Q: The starting design is a nanobody against isopentenyl-diphosphate Delta-isomerase from Mycobacteriales, with each chain numbered sequentially.

Target: MIIHNERRLPVAPKQPPLTADSEHVVLLDDALLPAGSAPKATVHDAETPLHLALSCYLFDQDRRLFVSQRARSKLTWPGVVTNSACGHPLPGEPLHHAARRVVRRELGCEIRELSTVLPHFSYRAVSSANIVEWEYCPVVVARVDSRELSPNPEEVEGGLWLRWDSFVELARQPEAMGLSPWCRLQMKELGEHQAPYERADRTNELPGYLQ

Nanobody: QVQLVESGGGLVQPGGSLRLSCAASGSIGSLLSSGWYRQAPGKQRELVAHIKSDGSTRYADSVKGRFTISRDNAKNTVYLQMNSLKPEDTAVYYCNENRMEVVDPNREIYLIRNSWGQGTQVTVSS

A model of the two together, with the target as the first chain:
């Protein structure tokens, strides 16, 4: 089981917004079917329930990956180096719609091509502060125009554009990179011999509620 | 490494105007975008206005029609013209820039760096 990197809530908001834009995560049963929802702001603790997420790997027009560093102001995993973007589908939201929304909000990019490469990926990790993360987290690959990149500074501290093979080489020492536990597990499943954009689109393997 | 310095804040009566400036200096790369954010006491920091290197802009709904973001590339300075100021515009205003640096052109490694200024106080009161 993946042991956490440092997980801290450095600054907790007094209250989450109560508007229609308040973010909720989709809770899942053990068959990975929707079983309610919970406010994102309060869902993570020592008994975090299984919930729905996504991870995105963005490649630009020259096939370079954007590797992001999470903003130091984020409540969870601040400053951690990871895949391009992560987020949570809203209740009833198809996976690809959520990916476009998350990438637009976090990185300012419009996705040109999108595929699902790890439709069954899930993970559970425990921080040293005994905070649990437990997600069914399909992985998508997206093509973007790097000239559109406009990171939201509340989500992204910065990052690198680099070729996949360079990232694989750097990730052989993931503790030195400060690489997120989910990105390390995802890279292990993606393998070293094939770039993610070369993998078959497996969107048809997603549960119906994500299609 | 880029350093951002805001100026132009102050005390102004409702209905008044201020022009904020944010000058970038130091070792700088290519500009991707600039933005103004604000944080009122007890509130979360929020986007006010944003401008990409291609000139496209975006504004918070609460300031549309009253505030204008612009940039002088020769001076590496982004501006926020604030007109028809209201007491609810009272906040510390921060500028933010995203820039790209070439780390290794032969290995095609490019660094994206987010930079914040220290903030300038704007107070709107009678």
């Amino acid at each position: 089981m993946i042991i956490h990197n440092e997980r801290r809530l450095p600054v907790a908001p007094k209250q989450p917004p109560l508007t229609a834009d308040s973010e909720h995560v989709v809770l899942l049963d053990d068959a990975l079917l929707p079983a309610g929802s919970a406010p994102k702001a309060t869902v993570h603790d020592a008994e975090t329930p299984l919930h729905l997420a996504l991870s995105c790997y963005l490649f630009d027009q020259d096939r370079r990956l954007f590797v992001s560093q999470r903003a130091r102001s984020k409540l969870t995993w601040p400053g951690v180096v990871t895949n391009s973007a992560c987020g949570h589908p809203l209740p009833g939201e198809p996976l690809h719609h959520a990916a476009r929304r998350v990438v637009r909000r976090e990185l300012g990019c419009e996705i040109r091509e999108l595929s699902t490469v790890l439709p069954h990926f899930s993970y559970r990790a425990v921080s040293s502060a005994n905070i649990v993360e437990w997600e069914y987290c399909p992985v998508v690959v997206a093509r973007v125009d790097s000239r559109e990149l406009s990171p939201n500074p509340e989500e992204v501290e910065g990052g690198l554009w680099l070729r996949w093979d360079s990232f694989v080489e750097l990730a052989r020492q993931p503790e030195a990179m400060g690489l997120s536990p989910w990105c390390r597990l995802q890279m292990k499943e993606l393998g070293e011999h094939q770039a993610p954009y070369e993998r078959a689109d497996r969107t048809n393997e997603l549960p119906g509620y994500l299609q | 490494q880029v350093q951002l310095v805001e100026s132009g804040g102050g005390l102004v009566q409702p209905g008044g105007s201020l022009r904020l400036s944010c000058a970038a200096s130091g070792s700088i790369g290519s500009l991707l975008s600039s933005g103004w954010y604000r944080q009122a006491p007890g509130k979360q920091r929020e986007l006010v206005a944003h401008i990409k290197s291609d000139g496209s802009t975006r504004y918070a709904d609460s300031v549309k029609g009253r505030f204008t973001i612009s940039r002088d590339n020769a001076k590496n300075t982004v501006y926020l013209q604030m007109n028809s100021l209201k007491p609810e515009d009272t906040a510390v205003y921060y500028c933010n820039e995203n820039r790209m640096e070439v780390v290794d052109p032969n290995r095609e490694i490019y660094l994206i760096r987010n930079s914040w200024g220290q903030g300038t106080q704007v107070t709107v009161s009678s």

How does it sit?

A: Every structure and binding effect here is computed, not measured. The nanobody's CDR3 runs along a target strand, with Tyr110 and Ile112 forming backbone hydrogen bonds to Trp161 and Gly159. Its Ser33, His50 and Lys52 meet Ser150 in a target loop, while its Tyr37, Asn96, Asn114 and Trp116 surround Pro153. Nanobody Arg45 forms a salt bridge with target Glu154.

Q: What does the first trial, S33N/I109T/L111D, do?

A: Predicted affinity falls. In the parent sequence, CDR1's Ser33 hydrogen-bonds to target Ser150, while CDR3's Ile109 grazes the strand and Leu111 rests on target Leu160. Aspartate may suit that greasy neighbor poorly, but the variant has no reliable pose and no substitution is isolated.

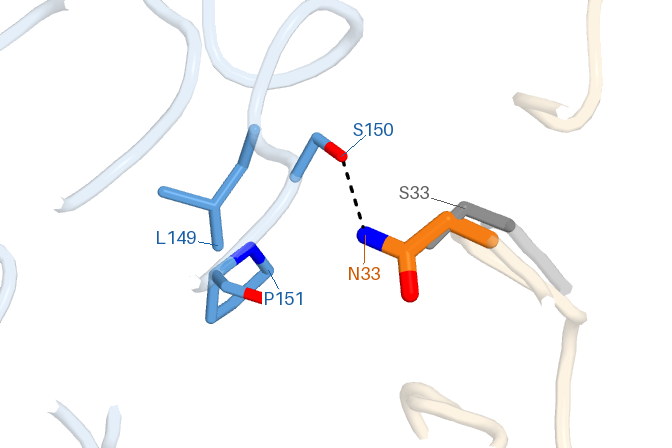
S33N near target Leu149, Ser150 and Pro151, with the old side chain gray, the new one orange and target residues blue. The close-ups each come from a single predicted structure, whose polar contacts are dashed; the text counts only contacts that most of the models share.

Q: And L32K/S33G/R107Y, in CDR1 and CDR3?

A: Predicted affinity falls sharply. Leu32 and Arg107 originally just brush target Leu149 and Glu169, respectively. Glycine cannot make Ser33's side-chain hydrogen bond, which may contribute, though the new placement is uncertain.

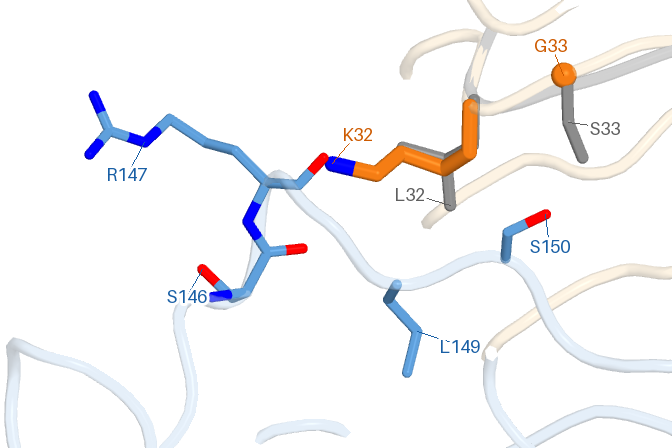
L32K/S33G laid onto the earlier pose, near target Arg147, Leu149 and Ser150.

Q: What about L32W alone?

A: It brings a fall in predicted affinity. Leucine's light contact with target Leu149 may leave too little room for an indole ring, but no dependable pose shows this.

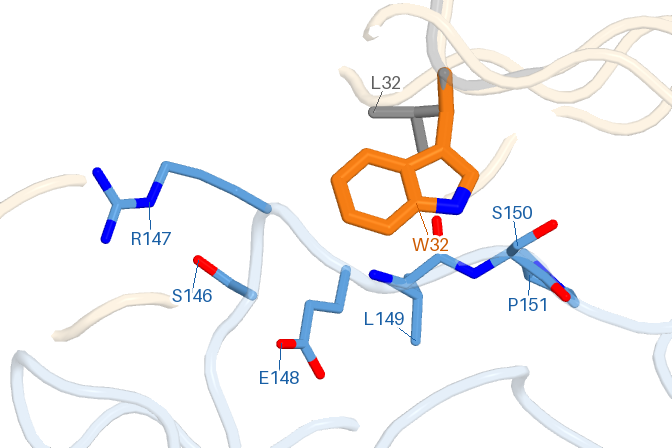
L32W overlaid on the earlier pose, beside target Arg147, Glu148 and Leu149.

Q: How does E108A in CDR3 fare?

A: Predicted affinity falls, and the binding geometry becomes unclear. Glu108 forms salt bridges with target Arg64 and Arg163. Alanine cannot, suggesting that this basic patch favors an acidic or polar partner.

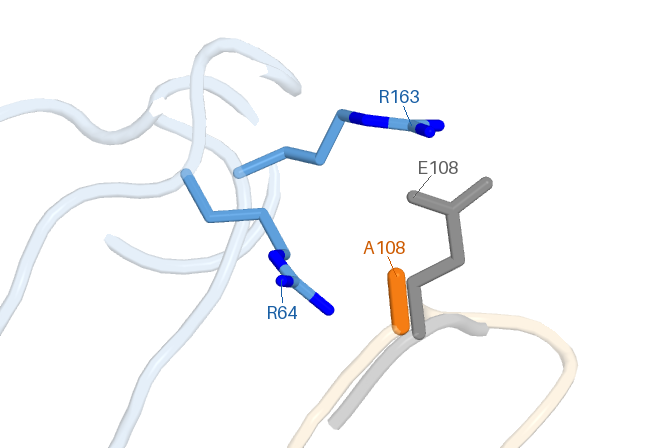
E108A with target Arg64 and Arg163.

Q: Next is N98L/N114S, both in CDR3.

A: The fall in predicted affinity is large. Asn98 touches target Pro151 and hydrogen-bonds to its backbone, while Asn114 lies against Pro153. Leucine gives up that bond and serine has less reach, so either could matter. The variant cannot be placed reliably.

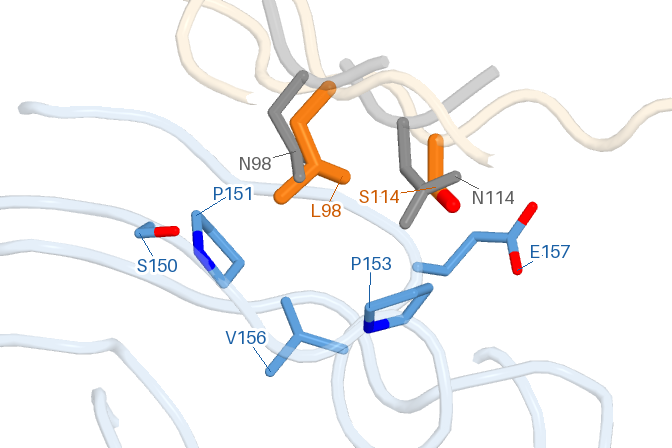
N98L/N114S near target Pro151, Pro153 and Val156.

Q: What happens with N96M/N98I/I109M?

A: Predicted affinity falls steeply. The two CDR3 asparagines contacting target Pro153 and Pro151 become hydrophobic, and methionine replaces the lightly engaged Ile109. With no trustworthy pose, the cause stays open.

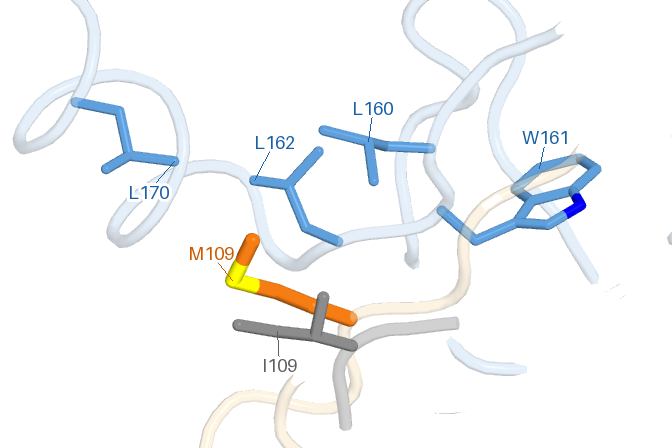
I109M beside target Leu160, Trp161 and Leu162.

Q: And N98S/I109Q?

A: Here predicted affinity falls a long way. Serine may be too short for Asn98's bond to target Pro151, and glutamine puts an amide where Ile109 skims a hydrophobic stretch. The new contacts are undetermined.

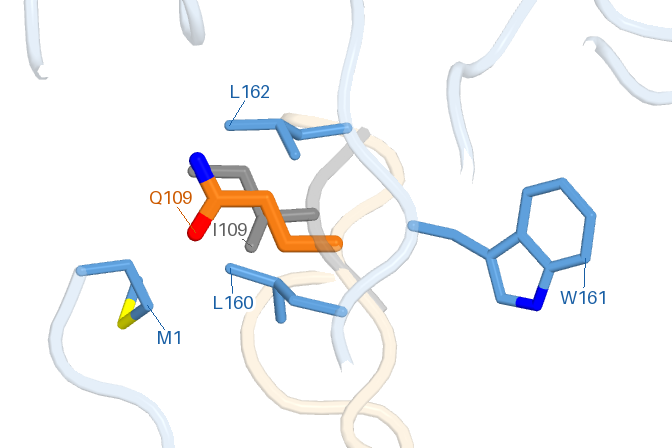
I109Q near target Leu160, Trp161 and Leu162.

Q: What does I112V in CDR3 do?

A: Predicted affinity rises greatly, and this becomes the parent sequence. Valine keeps isoleucine's backbone bond to target Gly159 and its packing with Phe66, Leu149 and Pro151, but no longer packs against Gly159 or Trp161. Nanobody Arg45 also loses its salt bridge. One carbon fewer may let the strands settle together, though the contacts alone do not explain the gain.

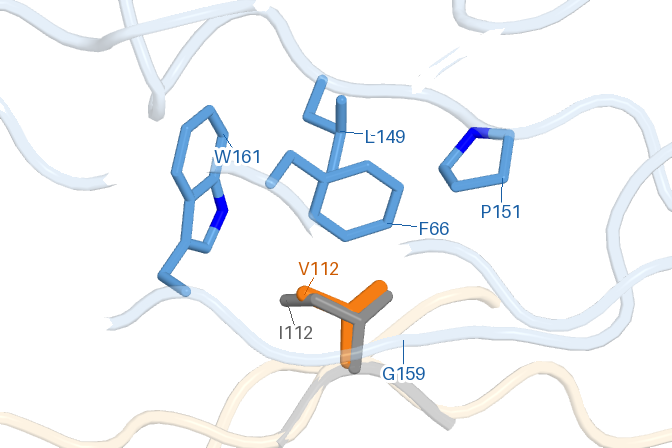
I112V among target Phe66, Leu149, Pro151, Gly159 and Trp161.

Q: How about N114D?

A: A large fall in predicted affinity follows. Asn114 now only skims target Pro153, Val156 and Glu157. Aspartate has a similar shape, so repulsion from Glu157 is plausible, although the pose is unresolved.

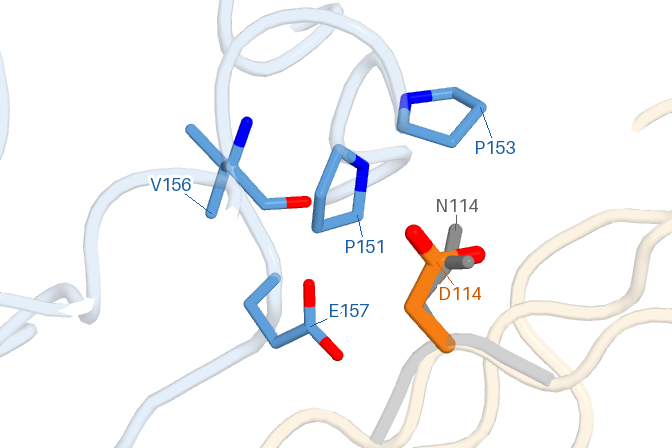
N114D laid onto the earlier pose, near target Pro153, Val156 and Glu157.

Q: And L32F?

A: Predicted affinity falls heavily, with no convincing pose. In this parent sequence, Leu32 sits against target Leu149. As with tryptophan, a rigid ring may fit less well than leucine.

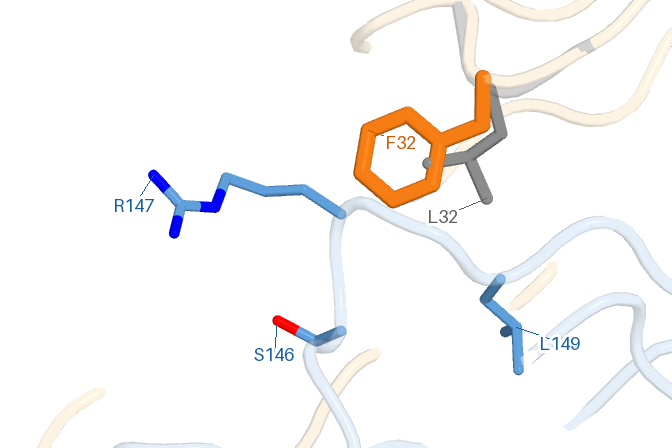
L32F overlaid on the earlier pose, beside target Ser146, Arg147 and Leu149.

Q: What comes of N98F/R113K, both in CDR3?

A: Predicted affinity rises, and both are carried forward. Phe98 gives up asparagine's hydrogen bond but covers target Pro153 as well as Pro151. Aromatic rings stack well on prolines, which may be what leucine, isoleucine and serine lack, though the effect is not isolated. Arg113's faint contact with target Glu157 disappears with lysine. The nanobody also loses Ser33's bond to Ser150, Val112's contact with Pro151 and a salt bridge that Arg107 makes to Glu169 in the preceding parent sequence.

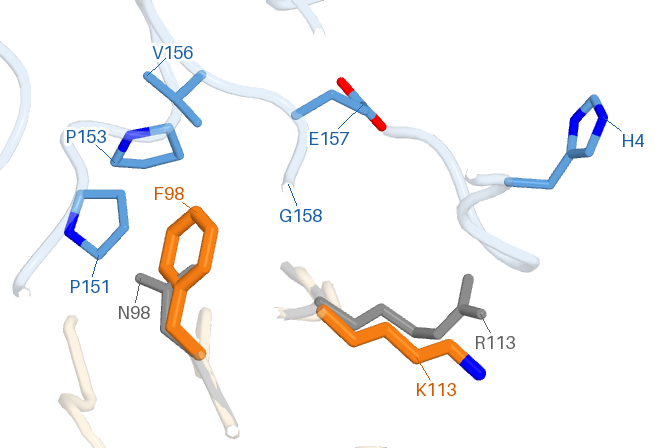
N98F/R113K near target Pro151, Pro153 and Glu157, with the old binder laid onto the new pose.

Q: Then N96F/F98V/K113T?

A: Predicted affinity falls substantially. Phe96 loses asparagine's contact with target Pro153, Val98 reaches only Pro151, and position 113 stays disengaged. The nanobody shifts: its Lys52 leaves Ser150, while its Ile109 gains Leu160 and its Asn114 bonds to Val156's backbone. Uncovering Pro153 probably outweighs those additions.

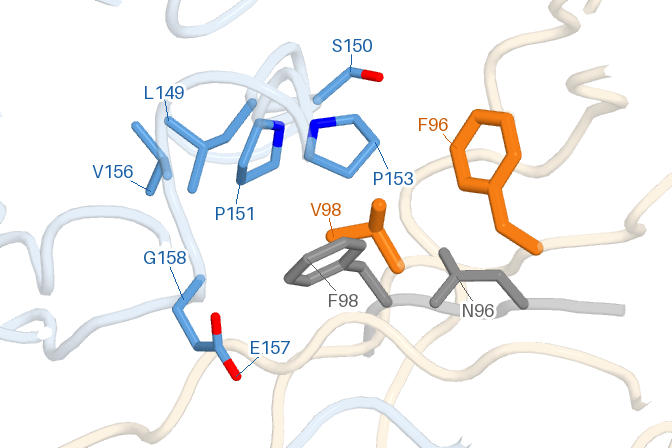
N96F/F98V near target Ser150, Pro151 and Pro153.

Q: What about S33Q/I109T/Y110D?

A: There is a rise in predicted affinity, giving a new parent sequence. Where Ser33 has only slight contact, the longer Gln33 hydrogen-bonds to target Ser150 and the Pro151 backbone. Thr109 settles against target Leu162. Asp110 trades tyrosine's packing with target Arg64 and Trp161 for a salt bridge to Arg64, keeping the backbone bond to Trp161.

Elsewhere, nanobody Arg107 gains bonds to Ser166 and Glu169, His50 loses its bond to Ser150, and Glu108 exchanges its Arg64 salt bridge for a backbone hydrogen bond. The credit cannot be divided, and I109T also appears in the first trial, where predicted affinity falls.

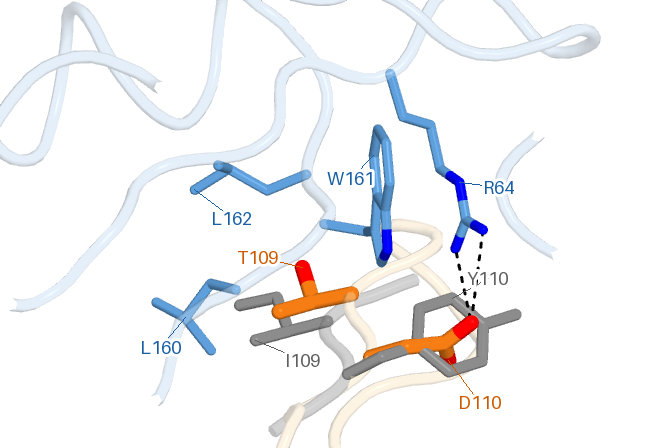
I109T/Y110D beside target Arg64, Trp161 and Leu162.

Q: How does H50Q/F98M/R107L compare?

A: Predicted affinity falls. In CDR2, Gln50 is as marginal at target Ser150 as histidine. Met98 keeps both prolines and adds Val156, and a shifted pose gives nanobody Asn114 new backbone partners. Leu107 removes a like-charge clash with target Arg163 but forfeits the Ser166 hydrogen bond and Glu169 salt bridge. That sacrifice, or losing the ring at 98, may explain it.

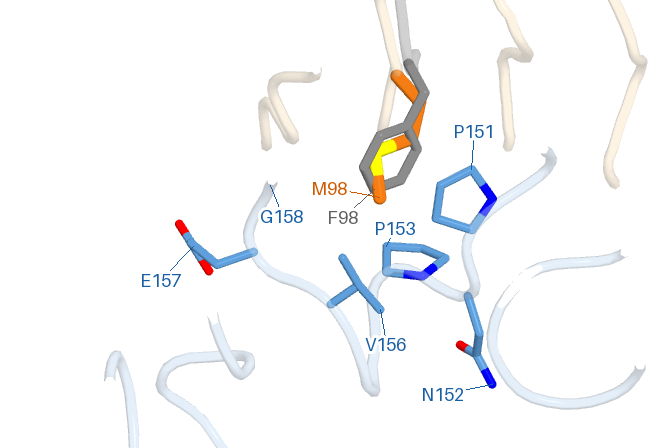
F98M near target Pro151, Pro153 and Val156.

Q: And E108Q/L111V?

A: Predicted affinity holds about level, so the parent sequence stays. Gln108 keeps the backbone bond to target Arg64 and leans on that residue instead of Arg163. Val111 meets target Leu160 as leucine does. With Asp110 pairing with Arg64, a charge at 108 seems dispensable.

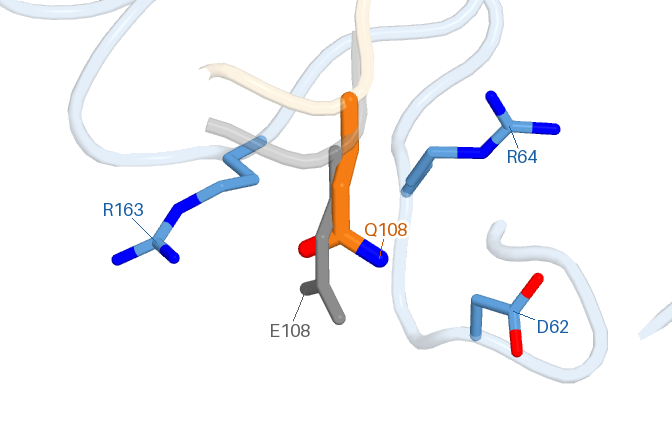
E108Q with target Asp62, Arg64 and Arg163.

Q: Which design comes out best?

A: The one carrying S33Q/N98F/I109T/Y110D/I112V/R113K. Its predicted affinity is far above the start's, and its modelled interface is confident, with Arg45 again paired to target Glu154.

Final sequence: QVQLVESGGGLVQPGGSLRLSCAASGSIGSLLQSGWYRQAPGKQRELVAHIKSDGSTRYADSVKGRFTISRDNAKNTVYLQMNSLKPEDTAVYYCNEFRMEVVDPNRETDLVKNSWGQGTQVTVSS

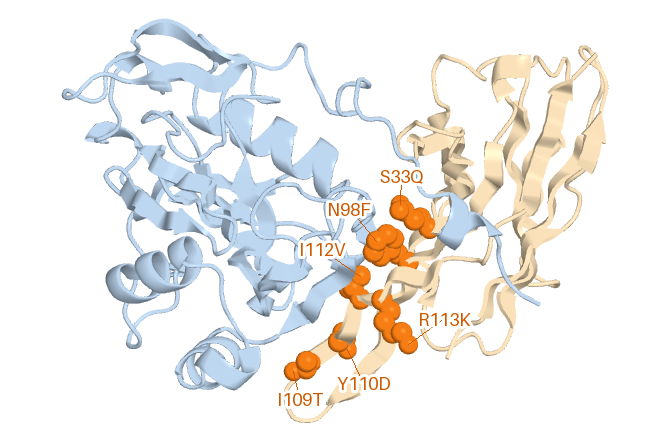
The final complex, with the target pale blue, the nanobody pale orange and side chains that differ from the start as orange spheres.

Q: What does this target want from a binder?

A: The predictions favor a CDR3 paired through its backbone with target Gly159 and Trp161. Valine at binder position 112, facing Phe66 and Leu149, is the clearest single gain, and leucine or valine at 111 suits Leu160. The target's Pro151 and Pro153 appear best covered by Phe98, supported by Tyr37, Asn96 and Trp116.

Around that core, the favored design offers glutamine at 33 for Ser150, aspartate at 110 for Arg64, arginine at 107 for Ser166 and Glu169, and glutamate or glutamine at 108. The predictions argue against aromatic rings at 32, aspartate at 114, alanine at 108 in the starting context, and combinations that uncover Pro153.